User: The target is the AP-3 complex subunit sigma-like protein from Cucurbita, possibly just one domain: MIRAVIVMNTQGKPRFAKFYDFQPIEKQLELIRSVYGVLCSRAENVSNFVEAESIFGPDSRLVYKHFATLYFVFVFNSSENELAMLDLIQG

The starting design is a 91-residue minibinder: GDEEEEEEEAMREFEELFDQIAEEFRRNPNDFHLRQIIRILLAAMEEAIEEAEGGDGDESEVAFVLLFDASNPKMIRFLKKFAPKLRKILS

Modelled complex:
Amino acid sequence: MIRAVIVMNTQGKPRFAKFYDFQPIEKQLELIRSVYGVLCSRAENVSNFVEAESIFGPDSRLVYKHFATLYFVFVFNSSENELAMLDLIQG
Amino acid sequence: GDEEEEEEEAMREFEELFDQIAEEFRRNPNDFHLRQIIRILLAAMEEAIEEAEGGDGDESEVAFVLLFDASNPKMIRFLKKFAPKLRKILS
Repeated sequence: MIRAVIVMNTQGKPRFAKFYDFQPIEKQLELIRSVYGVLCSRAENVSNFVEAESIFGPDSRLVYKHFATLYFVFVFNSSENELAMLDLIQG
Repeated sequence: GDEEEEEEEAMREFEELFDQIAEEFRRNPNDFHLRQIIRILLAAMEEAIEEAEGGDGDESEVAFVLLFDASNPKMIRFLKKFAPKLRKILS
């Protein structure tokens, strides 16, 4: 299932976030900072599909897309069908 | 203050986002993956708007990030104008 939808700019500042699991605000900000660190470390032509276990705990993955000056990030657990999520990004 | 400038920048960033999405749809109107990405984002935004205005989705009351939480009515008003633009693209 989708665990979070996060929008941040290219400087890592949050613009919108919806966490579907309860998270106190301080943890939400920590999670967003950690996601930004991962996004900054990736080349543009690699897969947008990232193992997120170190950030969101076991079985967690994220997918992201860059539109203009914003990153969209979708966080989900691996009980979600990975082929369905790949179809979401790749086609 | 500086927070008001941050809010105005976020609004501009979302408008730029919309322009790029509209352009990508112009180039490829049948892009299924882009439509699914927009559907996920739109659902999260509409849920956030309901939470801010007392349309009680239980998990969303604690799921907001600072700029678009219920304590920022300027940004919620922006989302209320922005989300229908995305919905129109999906229709």

How does it sit on the target?

Reply: Its first two helices cover a largely hydrophobic strand surface that includes target F16, F67, L70, F72 and F74. Binder E6 and E13 form salt bridges with target R15, and a binder loop runs alongside target P14 to F19. All structures and binding effects here are inferred by computation, not observed.

User: Does Q20W+H33M+A63W+F68I strengthen, weaken or preserve binding, by your best estimate?

Reply: It weakens it greatly, by this estimate. Binder positions 20, 33 and 63 lose their hydrogen bonds to the backbone of target A68, D87 and F19, respectively, and I68 only grazes target R15. Binder F14 also loses target V7 and L70. No single swap can be blamed.

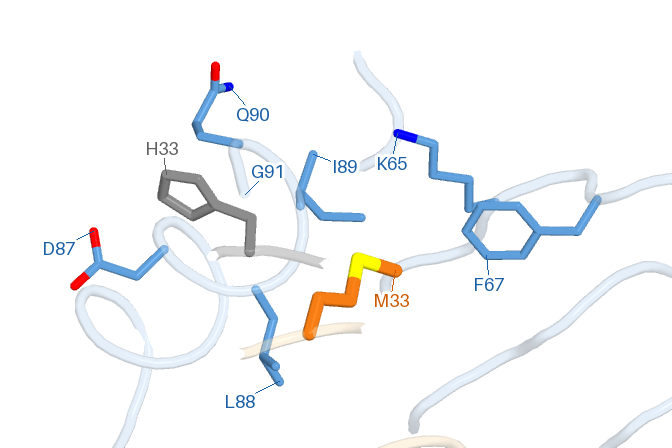
H33M near target D87, L88 and I89, with the old side chain gray, the new one orange and target residues blue. Only one of the repeated predictions is pictured each time, with dashes for its possible hydrogen bonds; only those that persist from model to model count as bonds in the text.

User: Would L41D likely compromise the binder's hold?

Reply: Yes, probably severely. L41, in the binder's second helix, rests against target F72, and with aspartate there the binder finds no reliable placement. The likely cause is the cost of burying a charge against a hydrophobic surface.

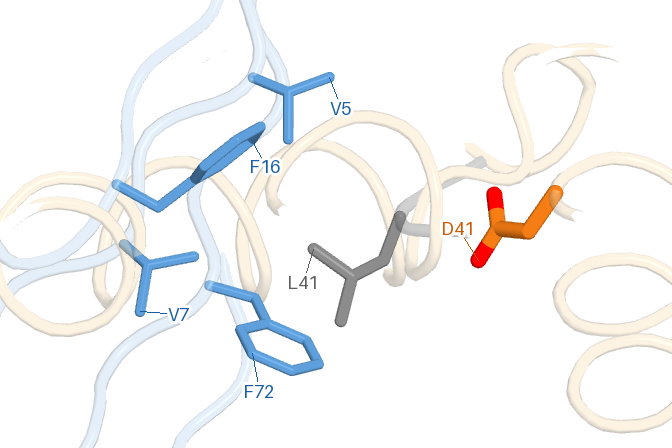
L41D laid onto the earlier pose, near target V5, V7, F16 and F72.

User: Would E13K+H33N+M45G+L66N be expected to raise or lower binding?

Reply: Lower it sharply, most likely. No dependable complex emerges. Binder E13 ordinarily bonds with target N9 and R15, so lysine may repel that arginine, while glycine removes the M45 side chain that meets target F16. The trial doesn't separate these effects.

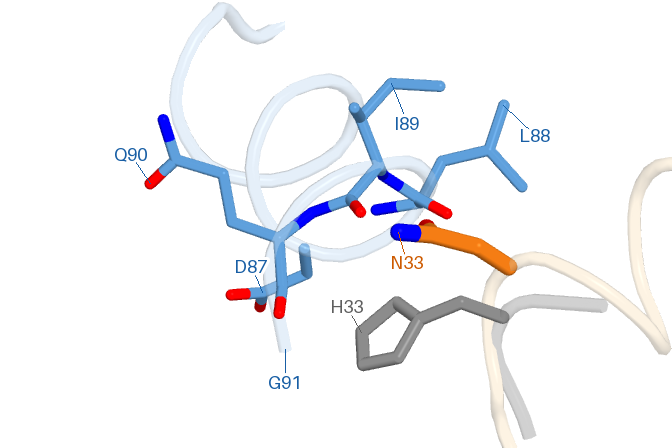
H33N laid onto the earlier pose, beside target D87 to G91.

User: Does L66F compromise predicted binding relative to the best design so far?

Reply: No, it is predicted to roughly match it. L66, in the binder's loop, has no stable partner, and phenylalanine only brushes target P14 and R15. Binder L79 loses target F16. The swap isn't kept.

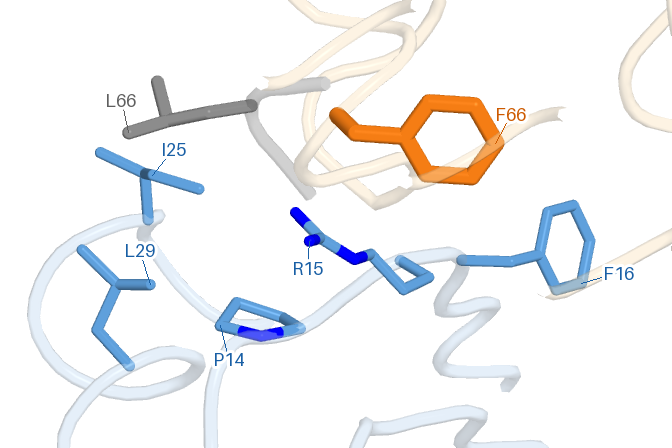
L66F near target P14, R15 and I25.

User: Rate F14M+I21R+E24N+Q36E as positive, negative or null for predicted affinity.

Reply: Strongly negative, most likely. Binder I21 and E24 originally lean on target F67, and F14 on target V7, R15 and L70, but the variant cannot be placed with confidence. Arginine may suit the hydrophobic site at binder position 21 poorly, though it isn't tested alone.

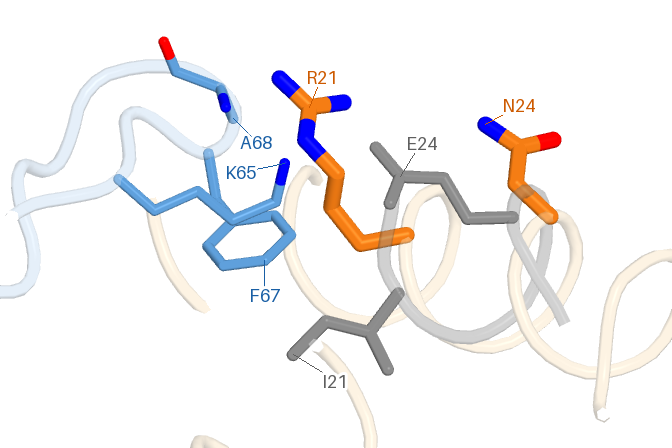
I21R and E24N laid onto the earlier pose, near target K65, F67 and A68.

User: Would I37M make the binder better?

Reply: Probably not; it looks about unchanged. This second-helix position keeps target K65, F72 and F74 but gives up F67 and L88, while binder V65 gains target F16. One flexible hydrophobic chain seems an adequate substitute for a branched one. The starting design stays.

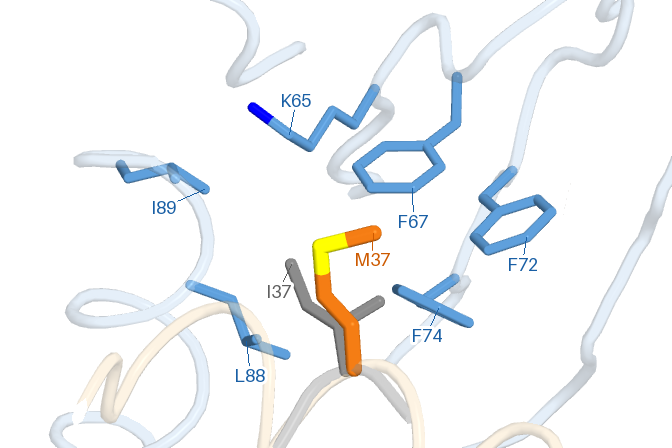
I37M among target K65, F67, F72 and F74.

User: What is your estimate for E6A+M45V+S60V+V62N: stronger, weaker or preserved binding?

Reply: Weaker, by this estimate. Alanine removes binder E6's salt bridges to target K13 and R15, and the shorter V45 scarcely reaches target F16. New contacts from the binder's loop to target I25 and F16 apparently don't compensate.

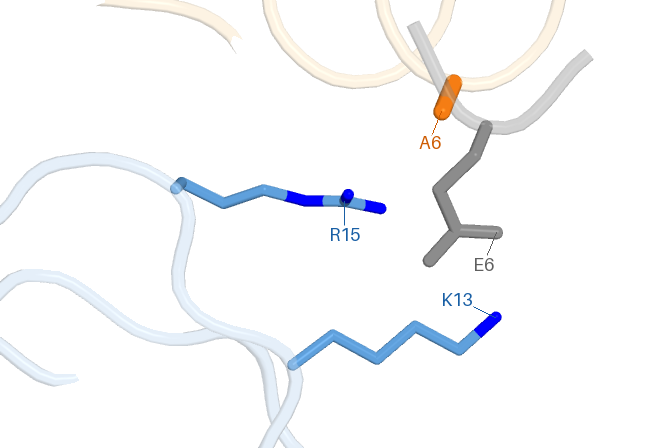
E6A beside target K13 and R15.

User: Is E6Q+A10E+E13S+Q36I likely to loosen the binder's hold?

Reply: Yes, the predicted loss is large. Binder positions 6, 10, 13 and 14 all let go of target R15, and the binder shifts. Its S13 now hydrogen-bonds to target T69 and its I36 meets target F74, seemingly a poor trade for the first helix's grip.

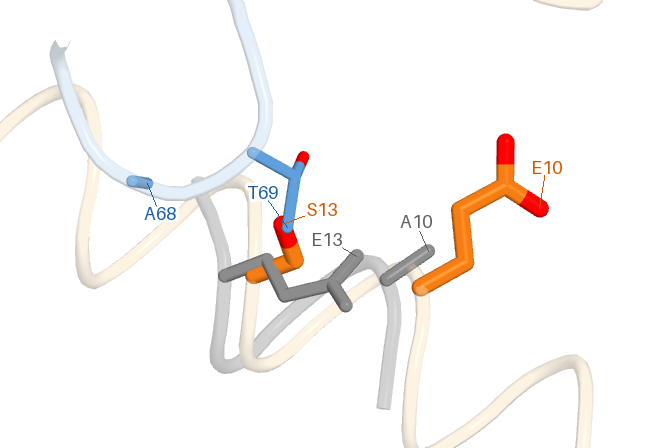
E13S and A10E near target A68 and T69, with the old binder laid onto the new pose.

User: Is E16R+Q20M+I40T+V62P predicted to raise or lower binding?

Reply: Lower it, most likely. Binder position 20 loses target F67 and the hydrogen bond to A68. In the second helix, the smaller, more polar T40 keeps target F74 but loses I2, and binder I37 parts from target F72. Thinner hydrophobic coverage may explain the drop.

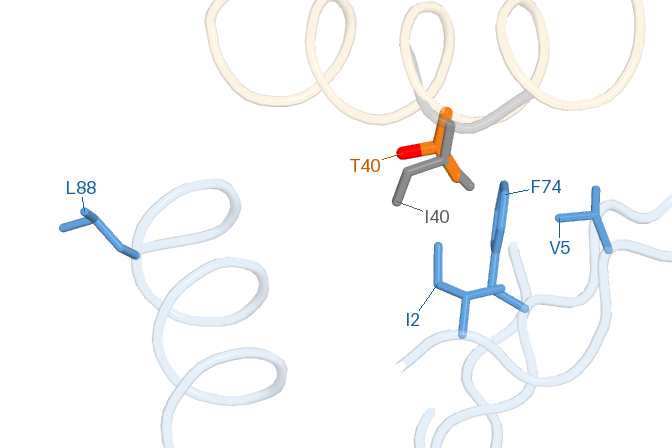
I40T near target I2, V5 and F74.

User: Does E6A+E9G+H33R+S60V compromise modelled binding?

Reply: Yes, it is predicted to. Binder E6's salt bridges disappear again, and R33 retains only target L88, losing the hydrogen bond to the D87 backbone. Glycine might also destabilize the first helix. The starting design remains the best design so far.

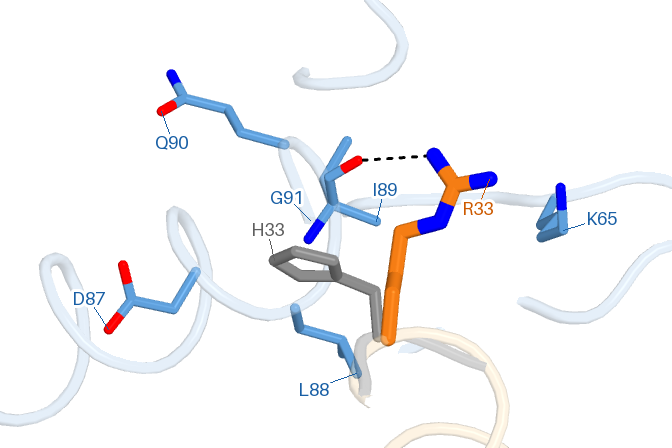
H33R near target K65, D87 and L88.

User: Is L17G+Q20A+I21M+I37M positive, negative or null for predicted affinity?

Reply: Positive, most likely, and all four swaps carry forward. Binder position 17 gives up close contact with target F67, L70 and F72, and A20 keeps target F67 without the old hydrogen bond. In exchange, binder M21 and F18 reach target F72, M37 trades toward target V63, and L41 adds target F74. Smaller side chains may let their neighbors settle differently. Since I37M alone changes little, the gain seems to need some of its companions.

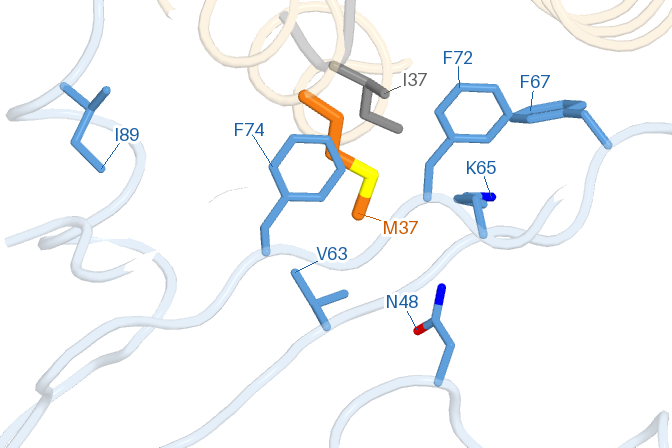
I37M among target V63, K65 and F74.

User: Would F32R+S60L+V62L+F64K improve on this new design?

Reply: Probably not; it looks much the same and isn't kept. Binder F32 lies against target L86 and D87, whereas arginine only skims L86. The swapped loop positions make little contact before or after, which may explain their tolerance.

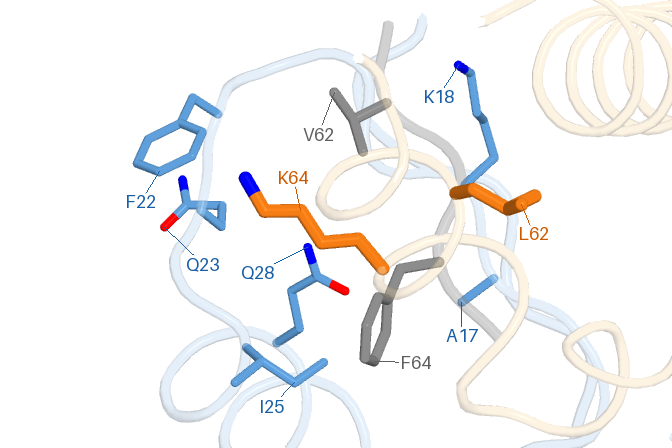
F64K and V62L near target A17, K18 and Q28.

User: Do you estimate that F18Q+M37W+R39D+E47M strengthens, weakens or preserves binding?

Reply: It weakens it drastically, by this estimate, leaving no trustworthy bound arrangement. Glutamine replaces the binder ring touching target F72, tryptophan may crowd the site by target V63 and F74, and methionine cannot reproduce binder E47's polar bonds to target K18 and Y20. Any of these could contribute.

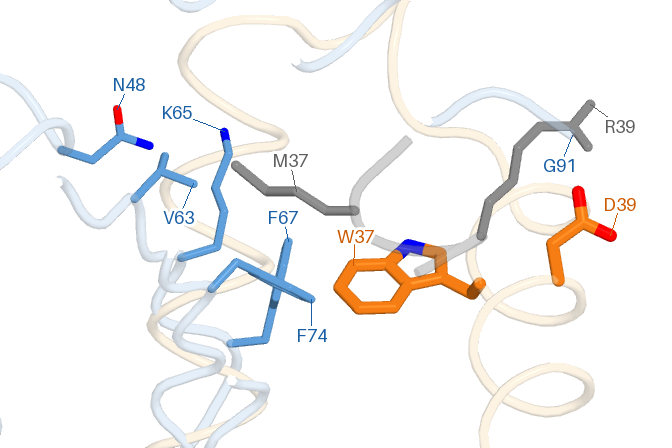
M37W and R39D laid onto the earlier pose, near target V63, K65 and F74.

User: Would F14M alone likely compromise the hold?

Reply: Unlikely; the hold would probably tighten, so the swap joins the best design so far. Binder M14 keeps target R15 but releases V7 and L70, while binder F18 picks up L70 and E13 nestles against target N9. A flexible side chain may help the first helix settle, though the contacts don't clearly explain the gain.

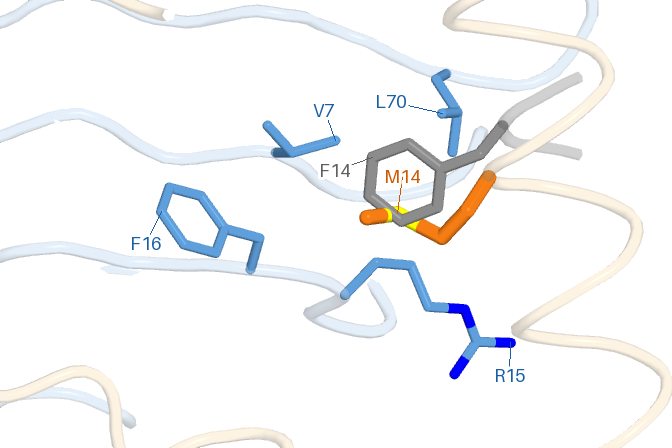
F14M among target V7, R15, F16 and L70.

User: Relative to that design, would E24S be expected to raise or lower binding?

Reply: Lower it a great deal, most likely. Binder E24 lies against target F67, which serine hardly reaches. The binder shifts, breaking its E6 salt bridge to target R15 and its E13 hydrogen bond to target N9. Glutamate's length may therefore help position the whole helix.

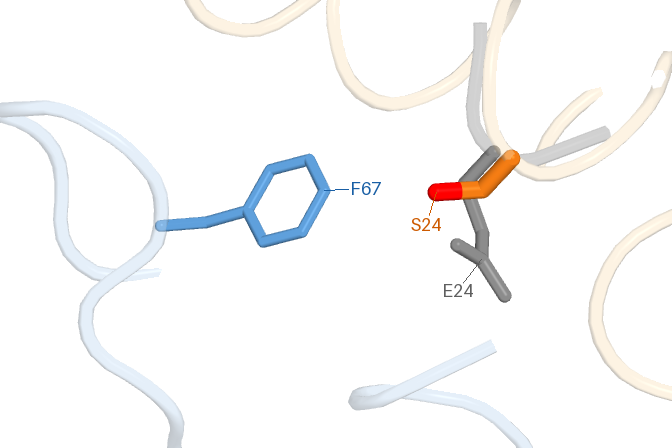
E24S beside target F67, with the old binder laid onto the new pose.

User: Is F32R by itself expected to compromise binding?

Reply: No, predicted binding is about equal, and the swap isn't kept. Binder F32 now only grazes target D87, and arginine finds no lasting partner, so little seems at stake.

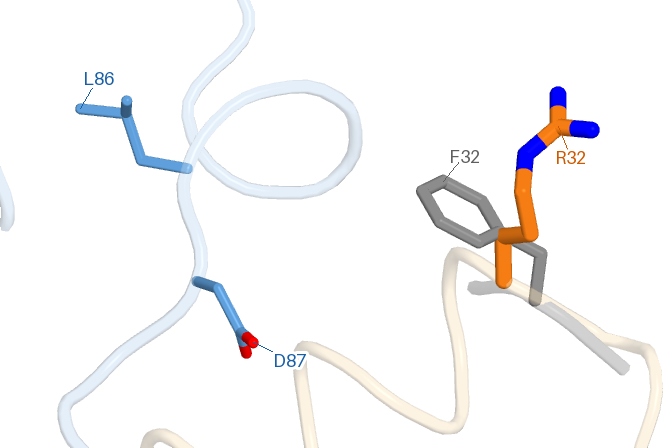
F32R near target L86 and D87.

User: Which design is best overall?

Reply: The one carrying F14M+L17G+Q20A+I21M+I37M, predicted to bind far better than the start, with a confidently modelled interface.

Its sequence is: GDEEEEEEEAMREMEEGFDAMAEEFRRNPNDFHLRQMIRILLAAMEEAIEEAEGGDGDESEVAFVLLFDASNPKMIRFLKKFAPKLRKILS

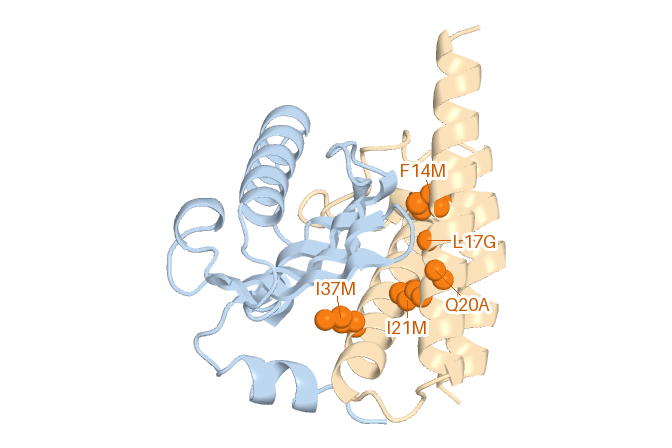
The whole final complex, with the target pale blue, the binder pale orange and side chains that differ from the start as orange spheres.

User: What does this target want from a binder?

Reply: The predictions favor hydrophobic coverage of target F67, L70, F72 and F74, supplied by binder F18, M21, L34, M37, I40 and L41. They favor methionine at binder position 14, and small residues at 17 and 20 in combination with M21 and M37. Binder A44 and A48 fit against target F16.

Around that core, the favored design uses glutamates: binder E6 and E13 for target R15, E47 and E51 for target Y20 and K18, and E24 to reach target F67.

The clearest things to avoid are aspartate at binder position 41 and shortening E24 to serine. Grouped swaps also argue, less directly, against removing the acids at binder 6 and 13, making 18, 21 or 40 polar, or putting tryptophan at 37. Binder position 32 and loop positions 60, 62, 64 and 66 appear more tolerant, but show no predicted gain from the swaps tried.